Side-chain changes in a nanobody against a Hymenobacter STAS/SEC14 domain-containing protein

Target sequence: MDTHVRLPAGDLWVRPEGYIHLMWNANSIDSSAAQNVFYKLLHLLQHTGHHKLLTDQRQRATATEEYMGWLLAIWLPQAAGVGGLTHVAIVLARPLELRLQAVDVCAQGMHHYGIHCEFFTTLEAAREWLQSPNSLA

Starting nanobody (VHH) sequence: EVQLVESGGGLVQPGGSLTLSCAASGFTISGYQTAWYRQAPGKKRELVAGISRLGGTIYMDSVKGRFTISRDNAKNSVYLQMNSLRAEDTAVYYCATAGEIPGLGGPVWGQGTLVTVSS

The predicted pose of the binder on its target:
Amino acid sequence: MDTHVRLPAGDLWVRPEGYIHLMWNANSIDSSAAQNVFYKLLHLLQHTGHHKLLTDQRQRATATEEYMGWLLAIWLPQAAGVGGLTHVAIVLARPLELRLQAVDVCAQGMHHYGIHCEFFTTLEAAREWLQSPNSLA
Amino acid sequence: EVQLVESGGGLVQPGGSLTLSCAASGFTISGYQTAWYRQAPGKKRELVAGISRLGGTIYMDSVKGRFTISRDNAKNSVYLQMNSLRAEDTAVYYCATAGEIPGLGGPVWGQGTLVTVSS
Repeated sequence: MDTHVRLPAGDLWVRPEGYIHLMWNANSIDSSAAQNVFYKLLHLLQHTGHHKLLTDQRQRATATEEYMGWLLAIWLPQAAGVGGLTHVAIVLARPLELRLQAVDVCAQGMHHYGIHCEFFTTLEAAREWLQSPNSLA
Repeated sequence: EVQLVESGGGLVQPGGSLTLSCAASGFTISGYQTAWYRQAPGKKRELVAGISRLGGTIYMDSVKGRFTISRDNAKNSVYLQMNSLRAEDTAVYYCATAGEIPGLGGPVWGQGTLVTVSS
């Protein structure tokens, strides 16, 4: 079954290789729209039992401080807990602000929940990492 | 007044070390993402290193393992420790916030400090 969820702020795919693929767009500037993507992502993690996420952030908008607070305090613990998230490959945006926001989320996930997180400049490198023996641990 | 002031630049031999300082006034540095940039003559300004609000760091590839960005919240300052300096590190180094400070309409930039690496 080809599972593709199109939302205003991004697209989600359930990939046959065993990971969820998230592609952000510029409408992620709307915090409510971005939060809906994260809630749908959490649902997909729970429903599929997949533990790996590829998040393509190259078109992502900068998050507000309030939105970052929500993400770190509300969504991330649920993703790590009931979502079962263990590995995140991040295709980095070019703007520094966005890259540093990704670094913060990644650092919190690694520190508090043991989530393995890696940064990439290309989609191909991210996909390869998620399917490599090192990421299967 | 909201300011970032760099210091610590100078002339140094290849293989040497230098510590750059970036002191913030008029705002609390730990509330913002901060970065060091550099601009060599005839080149575009490029990111060197960044530090997030929570202390996460990023580096350009050519400085990884040689440069360390850090923040001292008590001194309201960000630092760049530069080791194993090379001629290609010669540039004016700038400290900047990564984002807008409320009421200013953009990031805060320092005036820059010159680092020259030559024998």

The site on this STAS/SEC14 domain-containing protein is largely helical, with hydrophobic L96 and L100 lying among acidic E65, E97 and D104. Residues are numbered sequentially along each chain, without an antibody numbering scheme.

In the starting binder, framework residues Y37 and L47 join A98 of CDR3 against target L96, while the backbone of binder G99 hydrogen-bonds to target E97. Q33 of CDR1 rests on target L100. In CDR2, S52 meets target L100 and hydrogen-bonds to D104, R53 forms a salt bridge with target E65, L54 lies against target D104 and Q108, and I58 covers target R99 and L100.

The structures and binding effects described here, however plausible, are computed predictions and have not been measured. Each candidate carries one or more binder mutations made on the best design so far.

Candidate 1. L54K likely makes the binder looser than the starting design. The CDR2 leucine lies against target D104 and Q108, and lysine might seem a natural partner for the aspartate. No reliable bound structure emerges, however, so there are no new contacts to explain the loss. Leucine stays.

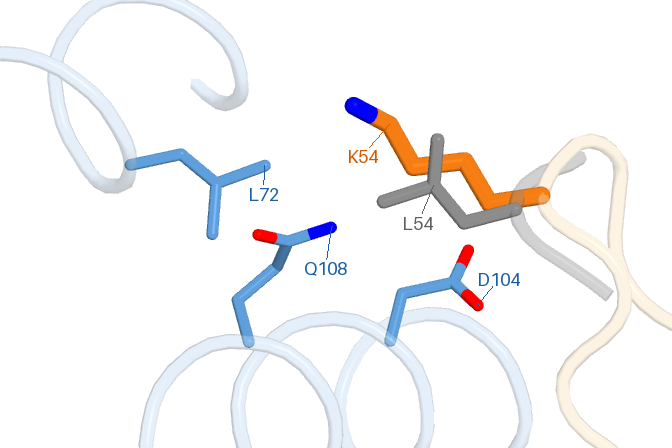
L54K beside target L72, D104 and Q108, with the old side chain gray, the new one orange and target residues blue. These views use one predicted model apiece and draw its polar contacts as dashes; some don't hold up in repeat predictions, and the text doesn't count them.

Candidate 2. With Q33L/L54E/A98V, the binder is predicted to hold the target more loosely. The mutations add hydrophobic bulk near target L100 and L96 and put an acid where leucine meets target D104. Charge repulsion is plausible, but the binding mode is uncertain and no single mutation can be blamed. The set is dropped.

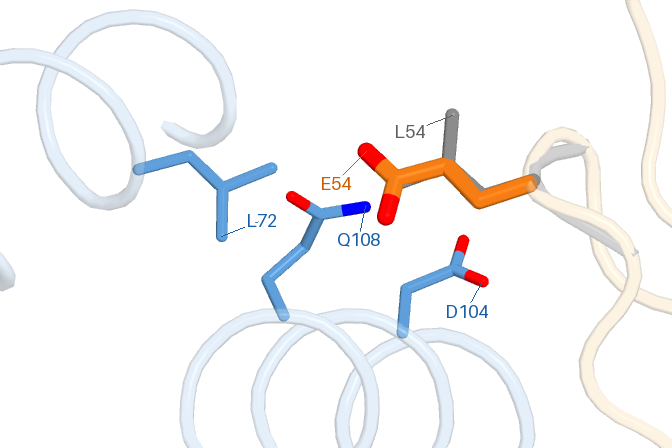
L54E overlaid on the earlier design's pose, with target L72, D104 and Q108.

Candidate 3. After I51P/S52M/L54I, the binder is expected to lose affinity relative to the best design so far. Methionine lacks the hydroxyl that lets S52 bond to target D104, and proline may distort CDR2 at a position that only grazes target L100. Isoleucine also reshapes the side chain next to target D104. Without a dependable complex these explanations remain inferences, and none of the mutations is kept.

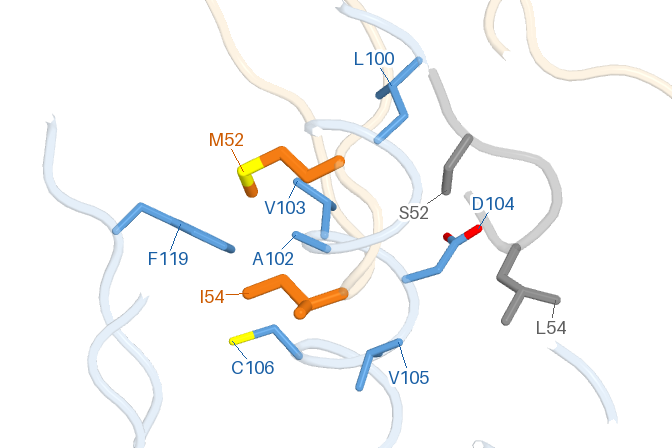
S52M and L54I placed on the earlier pose, with target residues including L100, V103 and D104.

Candidate 4. L54Y likely loosens binding. It replaces the aliphatic side chain against target D104 and Q108 with a larger, flat ring. The ring may fit this spot less well, although the candidate cannot be placed on the target with confidence. The starting design remains the best so far.

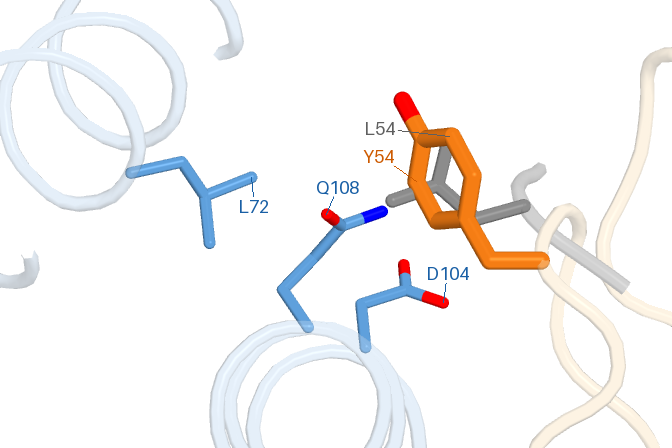
L54Y with target L72, D104 and Q108.

Candidate 5. With Q33Y/I51V/A98F, predicted binding is weaker. Aromatic rings replace the glutamine on target L100 and the small alanine on target L96, while the marginal contact at binder position 51 is trimmed. The rings could crowd the helical surface, but no trustworthy structure confirms this. The set is discarded.

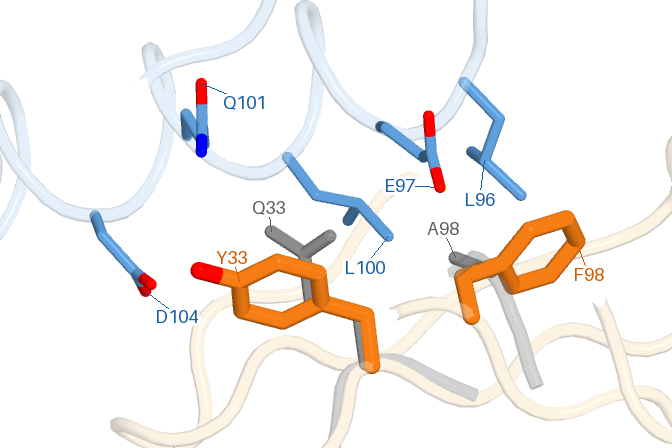
Q33Y and A98F superimposed on the earlier pose, near target L96, E97 and L100.

Candidate 6. After Q33K/I58E/G99Y, the computed affinity falls. Charged side chains replace two neighbors of the hydrophobic target L100, and tyrosine replaces the flexible CDR3 glycine whose backbone bonds to target E97. Burying charge or restricting that backbone could each be costly. The bound arrangement is unresolved, and the starting design stands.

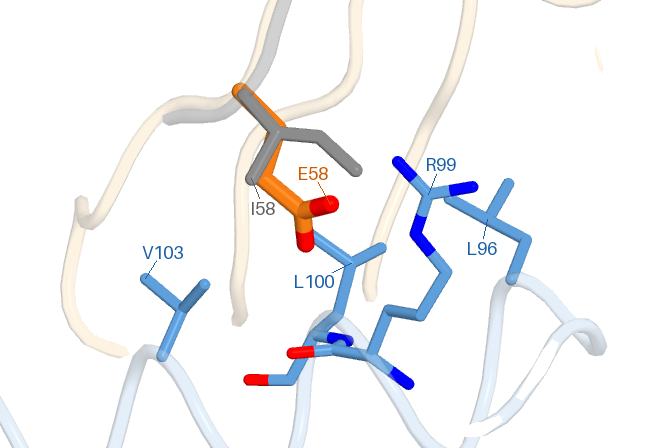
I58E overlaid on the earlier pose, with target L96, R99, L100 and V103.

Candidate 7. L54Y/I58T/A98D likely gives a looser binder than the best design so far. L54Y is already unfavorable alone, and the other mutations bring polar groups to positions that cover target L100 and L96. Leucine offers such groups no hydrogen bonds to replace those with water, which may add to the cost. The modelled complex is too uncertain to tell, and nothing carries forward.

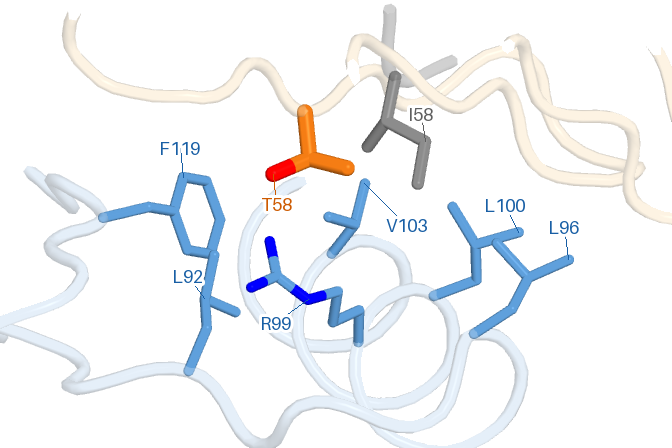
I58T among target residues including L96, R99, L100 and V103.

Candidate 8. With G50V/S52I/L54E, the binder is predicted to attach more weakly. Target D104 loses the serine hydroxyl as a partner and may face a new acid, while valine adds bulk where glycine just brushes target L100. Any of these CDR2 changes could matter, and no clear binding mode separates them. All are set aside.

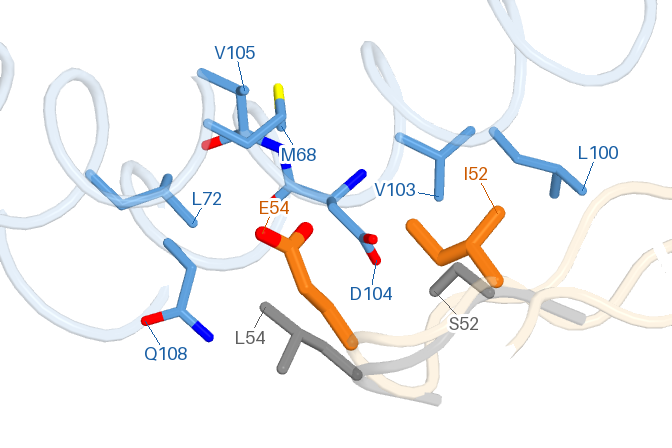
L54E and S52I placed on the earlier pose, near target L72, L100, D104 and Q108.

Candidate 9. After Q33W, a loss in affinity is expected. Glutamine sits against target L100, and tryptophan could in principle cover more of that leucine, yet no convincing complex results. Because the mutation comes alone, it suggests that this CDR1 position is poorly suited to a large, mostly hydrophobic ring. Glutamine stays.

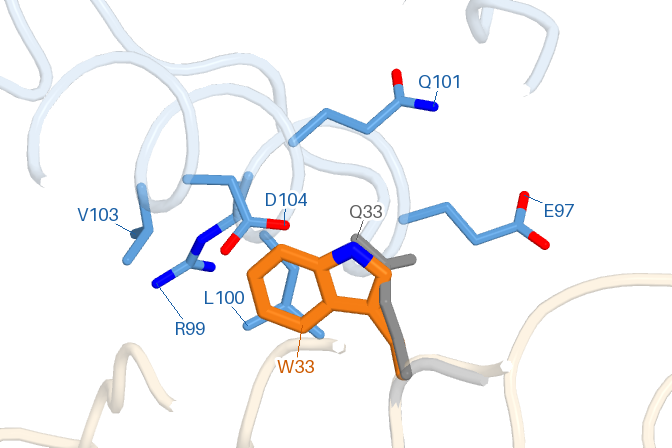
Q33W superimposed on the earlier pose, near target E97, L100, Q101 and D104.

Candidate 10. G56N likely makes the binder much tighter than the best design so far. The CDR2 glycine only skims target L100, V103 and D104, whereas asparagine rests against V103 and hydrogen-bonds to D104. Nearby, binder R53 gains packing against target E65, and the backbone of binder L54 gains a hydrogen bond to target D104. A short amide appears well matched to a place where a hydrophobic residue adjoins a carboxylate. G56N is carried forward.

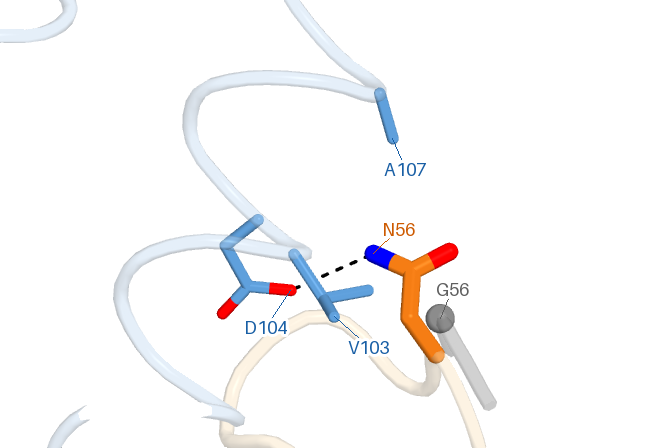
G56N with target V103, D104 and A107.

Candidate 11. With G50A/S52I/I58V added to the G56N design, predicted binding is far weaker. Isoleucine cannot reproduce the serine's hydrogen bond to target D104, valine shortens a side chain that now covers target L96 and L100, and alanine adds a methyl near L100. Lost bonding and thinner packing are both plausible causes, but the new contacts cannot be established. The set is dropped.

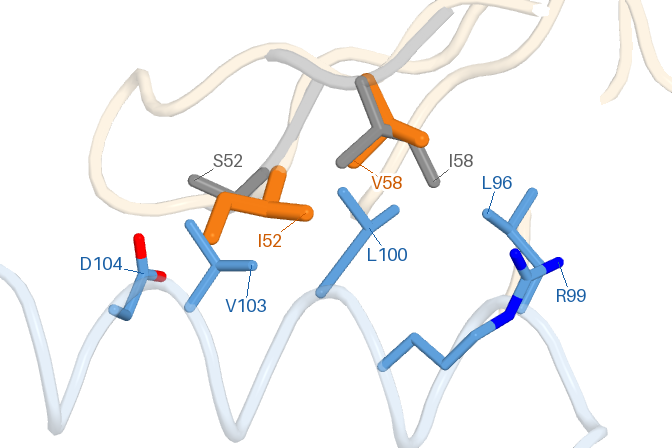
I58V and S52I overlaid on the earlier pose, near target L96, L100 and D104.

Candidate 12. After R53D, the binder is expected to show a large loss in affinity. Arginine lies against target E65, whereas aspartate puts a negative charge close to target D104. The backbone bond from binder L54 to D104 also disappears, though binder Q33 gains contact with target E97. Repulsion from this acidic patch is the likely explanation, and arginine is retained.

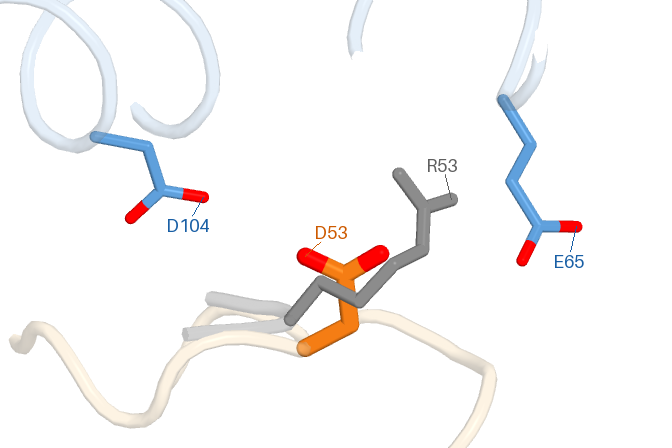
R53D with target E65 and D104.

Candidate 13. L54H likely leaves binding far looser. Histidine still lies against target D104 and hydrogen-bonds to it, in place of the leucine's backbone bond, while binder I58 gains contact with target V103. These contacts look reasonable and do not explain so large a drop. The G56N design remains the best so far.

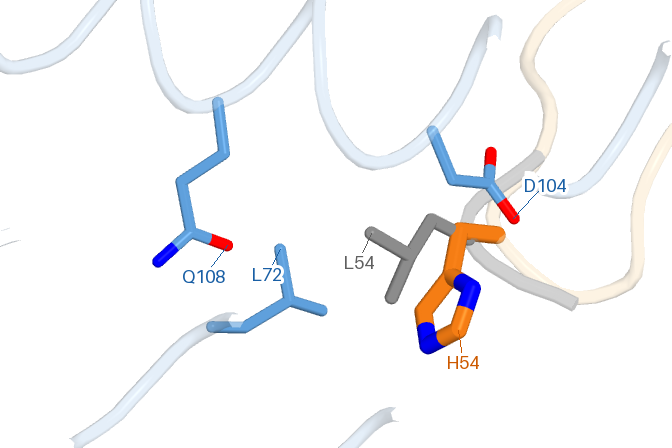
L54H with target L72, D104 and Q108.

Candidate 14. With Q33I, the binder is predicted to bind much more loosely. In the best design so far, glutamine touches target L100 and hydrogen-bonds to the backbone of target E97. The isoleucine candidate has no reliable placement. Taken with Q33W, this suggests that hydrophobic replacements suit the position poorly despite the neighboring leucine. The mutation is not kept.

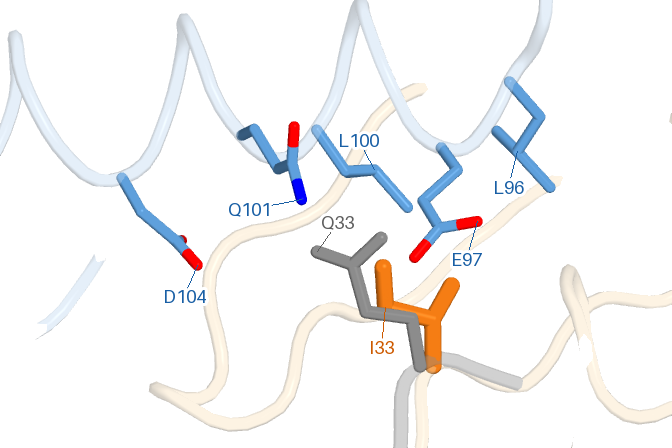
Q33I among target residues including E97, L100 and Q101.

Candidate 15. After N56L, the computed affinity drops sharply. Leucine is close to asparagine in size and could plausibly meet target V103, but its side chain cannot hydrogen-bond to target D104. Although the resulting complex is uncertain, both glycine and leucine fare much worse than asparagine here, which points to the value of the amide. N56 stays.

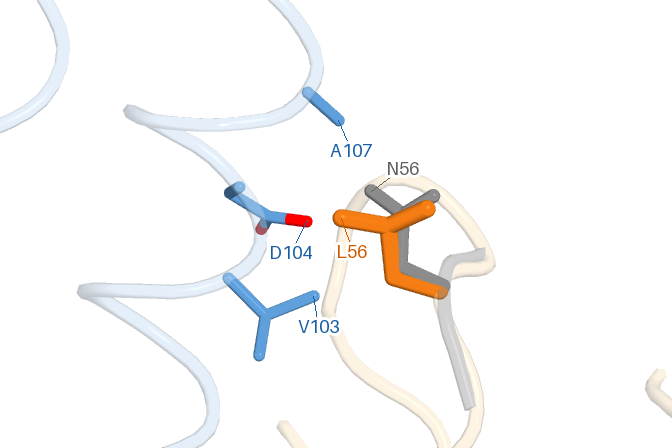
N56L placed on the earlier pose, with target V103, D104 and A107.

Candidate 16. A98V likely tightens binding relative to the best design so far. The CDR3 alanine reaches only target L96, while valine extends to E97 and L100, apparently filling space along the helix. Binder I58 trades contact with target L96 for V103, and binder L54 loses its backbone bond to target D104. The same mutation appears in candidate 2, so an unfavorable set can contain a change that helps in another setting. A98V joins G56N.

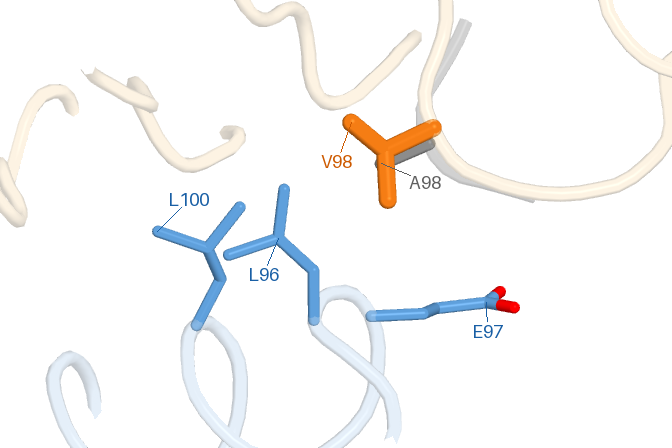
A98V with target L96, E97 and L100.

Candidate 17. With Q33D/T34M/I101P, the binder is predicted to hold the target more tightly. Aspartate keeps the contact with target L100 but gives up glutamine's bond to the backbone of target E97. Binder positions 34 in CDR1 and 101 in CDR3 have no persistent target contact before or after. They might influence loop shape, but the contacts do not account for the gain, and no one mutation can take the credit. All three are carried forward.

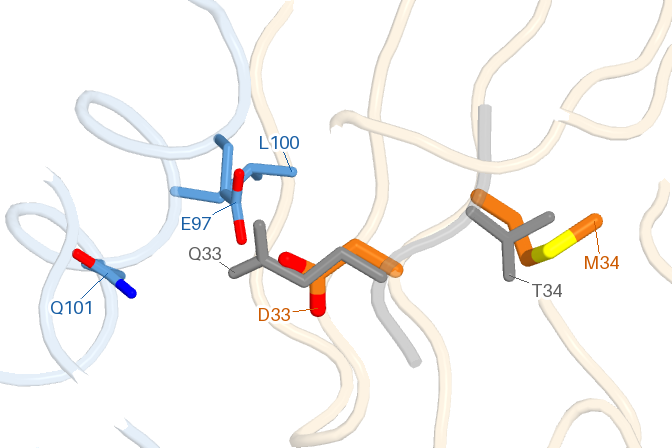
Q33D and T34M with target E97, L100 and Q101.

Candidate 18. After I51Y/L54Y/I58L, the binder is expected to lose affinity. Y54 adds a hydrogen bond to target E65 and contact with target L72, and Y51 grazes target L100 as isoleucine does. However, L58 touches only target R99, giving up L100 and V103. That lost hydrophobic packing may outweigh the additions, though L54Y is also unfavorable alone in candidate 4. The set is discarded.

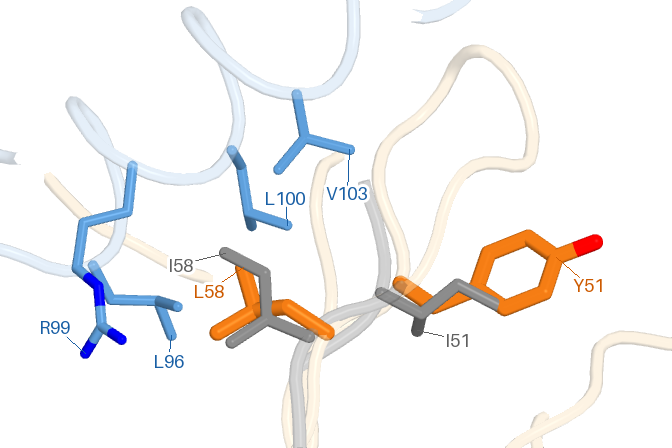
I58L and I51Y with target L96, R99, L100 and V103.

The best design overall is candidate 17, which carries Q33D/T34M/G56N/A98V/I101P and is predicted to bind far more tightly than the starting nanobody, with a confidently modelled interface.

Final sequence: EVQLVESGGGLVQPGGSLTLSCAASGFTISGYDMAWYRQAPGKKRELVAGISRLGNTIYMDSVKGRFTISRDNAKNSVYLQMNSLRAEDTAVYYCATVGEPPGLGGPVWGQGTLVTVSS

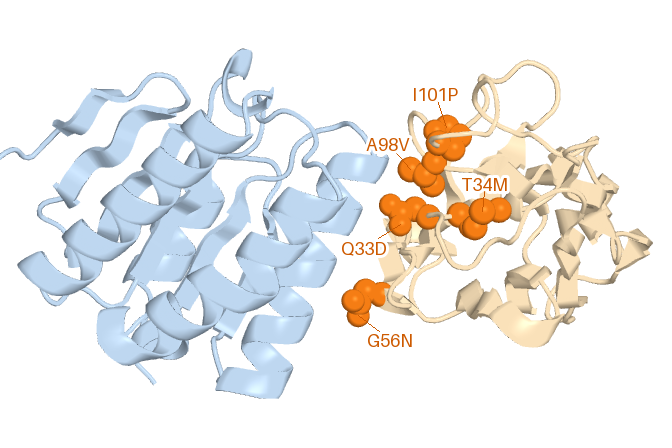
The whole final complex, with the target pale blue, the binder pale orange and side chains that differ from the start as orange spheres.

The predictions favor a binder that covers target L96, L100 and V103 with aliphatic side chains while offering neutral hydrogen-bond donors to target D104. Binder L47 and V98 cover target L96, V98 also reaches E97 and L100, and binder I58 spans target R99, L100 and V103. Binder S52 and N56 supply the hydrogen bonds. Single mutations support asparagine at 56 and valine at 98, whereas the case for S52 and I58 rests on contacts and combined mutations.

At binder position 54, leucine against target D104 is favored over lysine, tyrosine and histidine. Position 33, beside target L100, appears to prefer a modest polar side chain to isoleucine or tryptophan, and its aspartate is supported only together with M34 and P101. Arginine is strongly favored over aspartate at 53, even though it is not among the main final contacts.

The clearest things to avoid are a negative charge at binder position 53, hydrophobic replacements at 33 and loss of the amide at 56. Hydrophobic residues at 52, polar ones at 58 and aromatic or acidic ones at 98 are also suspect, though they appear only in combinations. An added contact does not by itself mean a gain in predicted affinity, so each should be weighed against what the design gives up.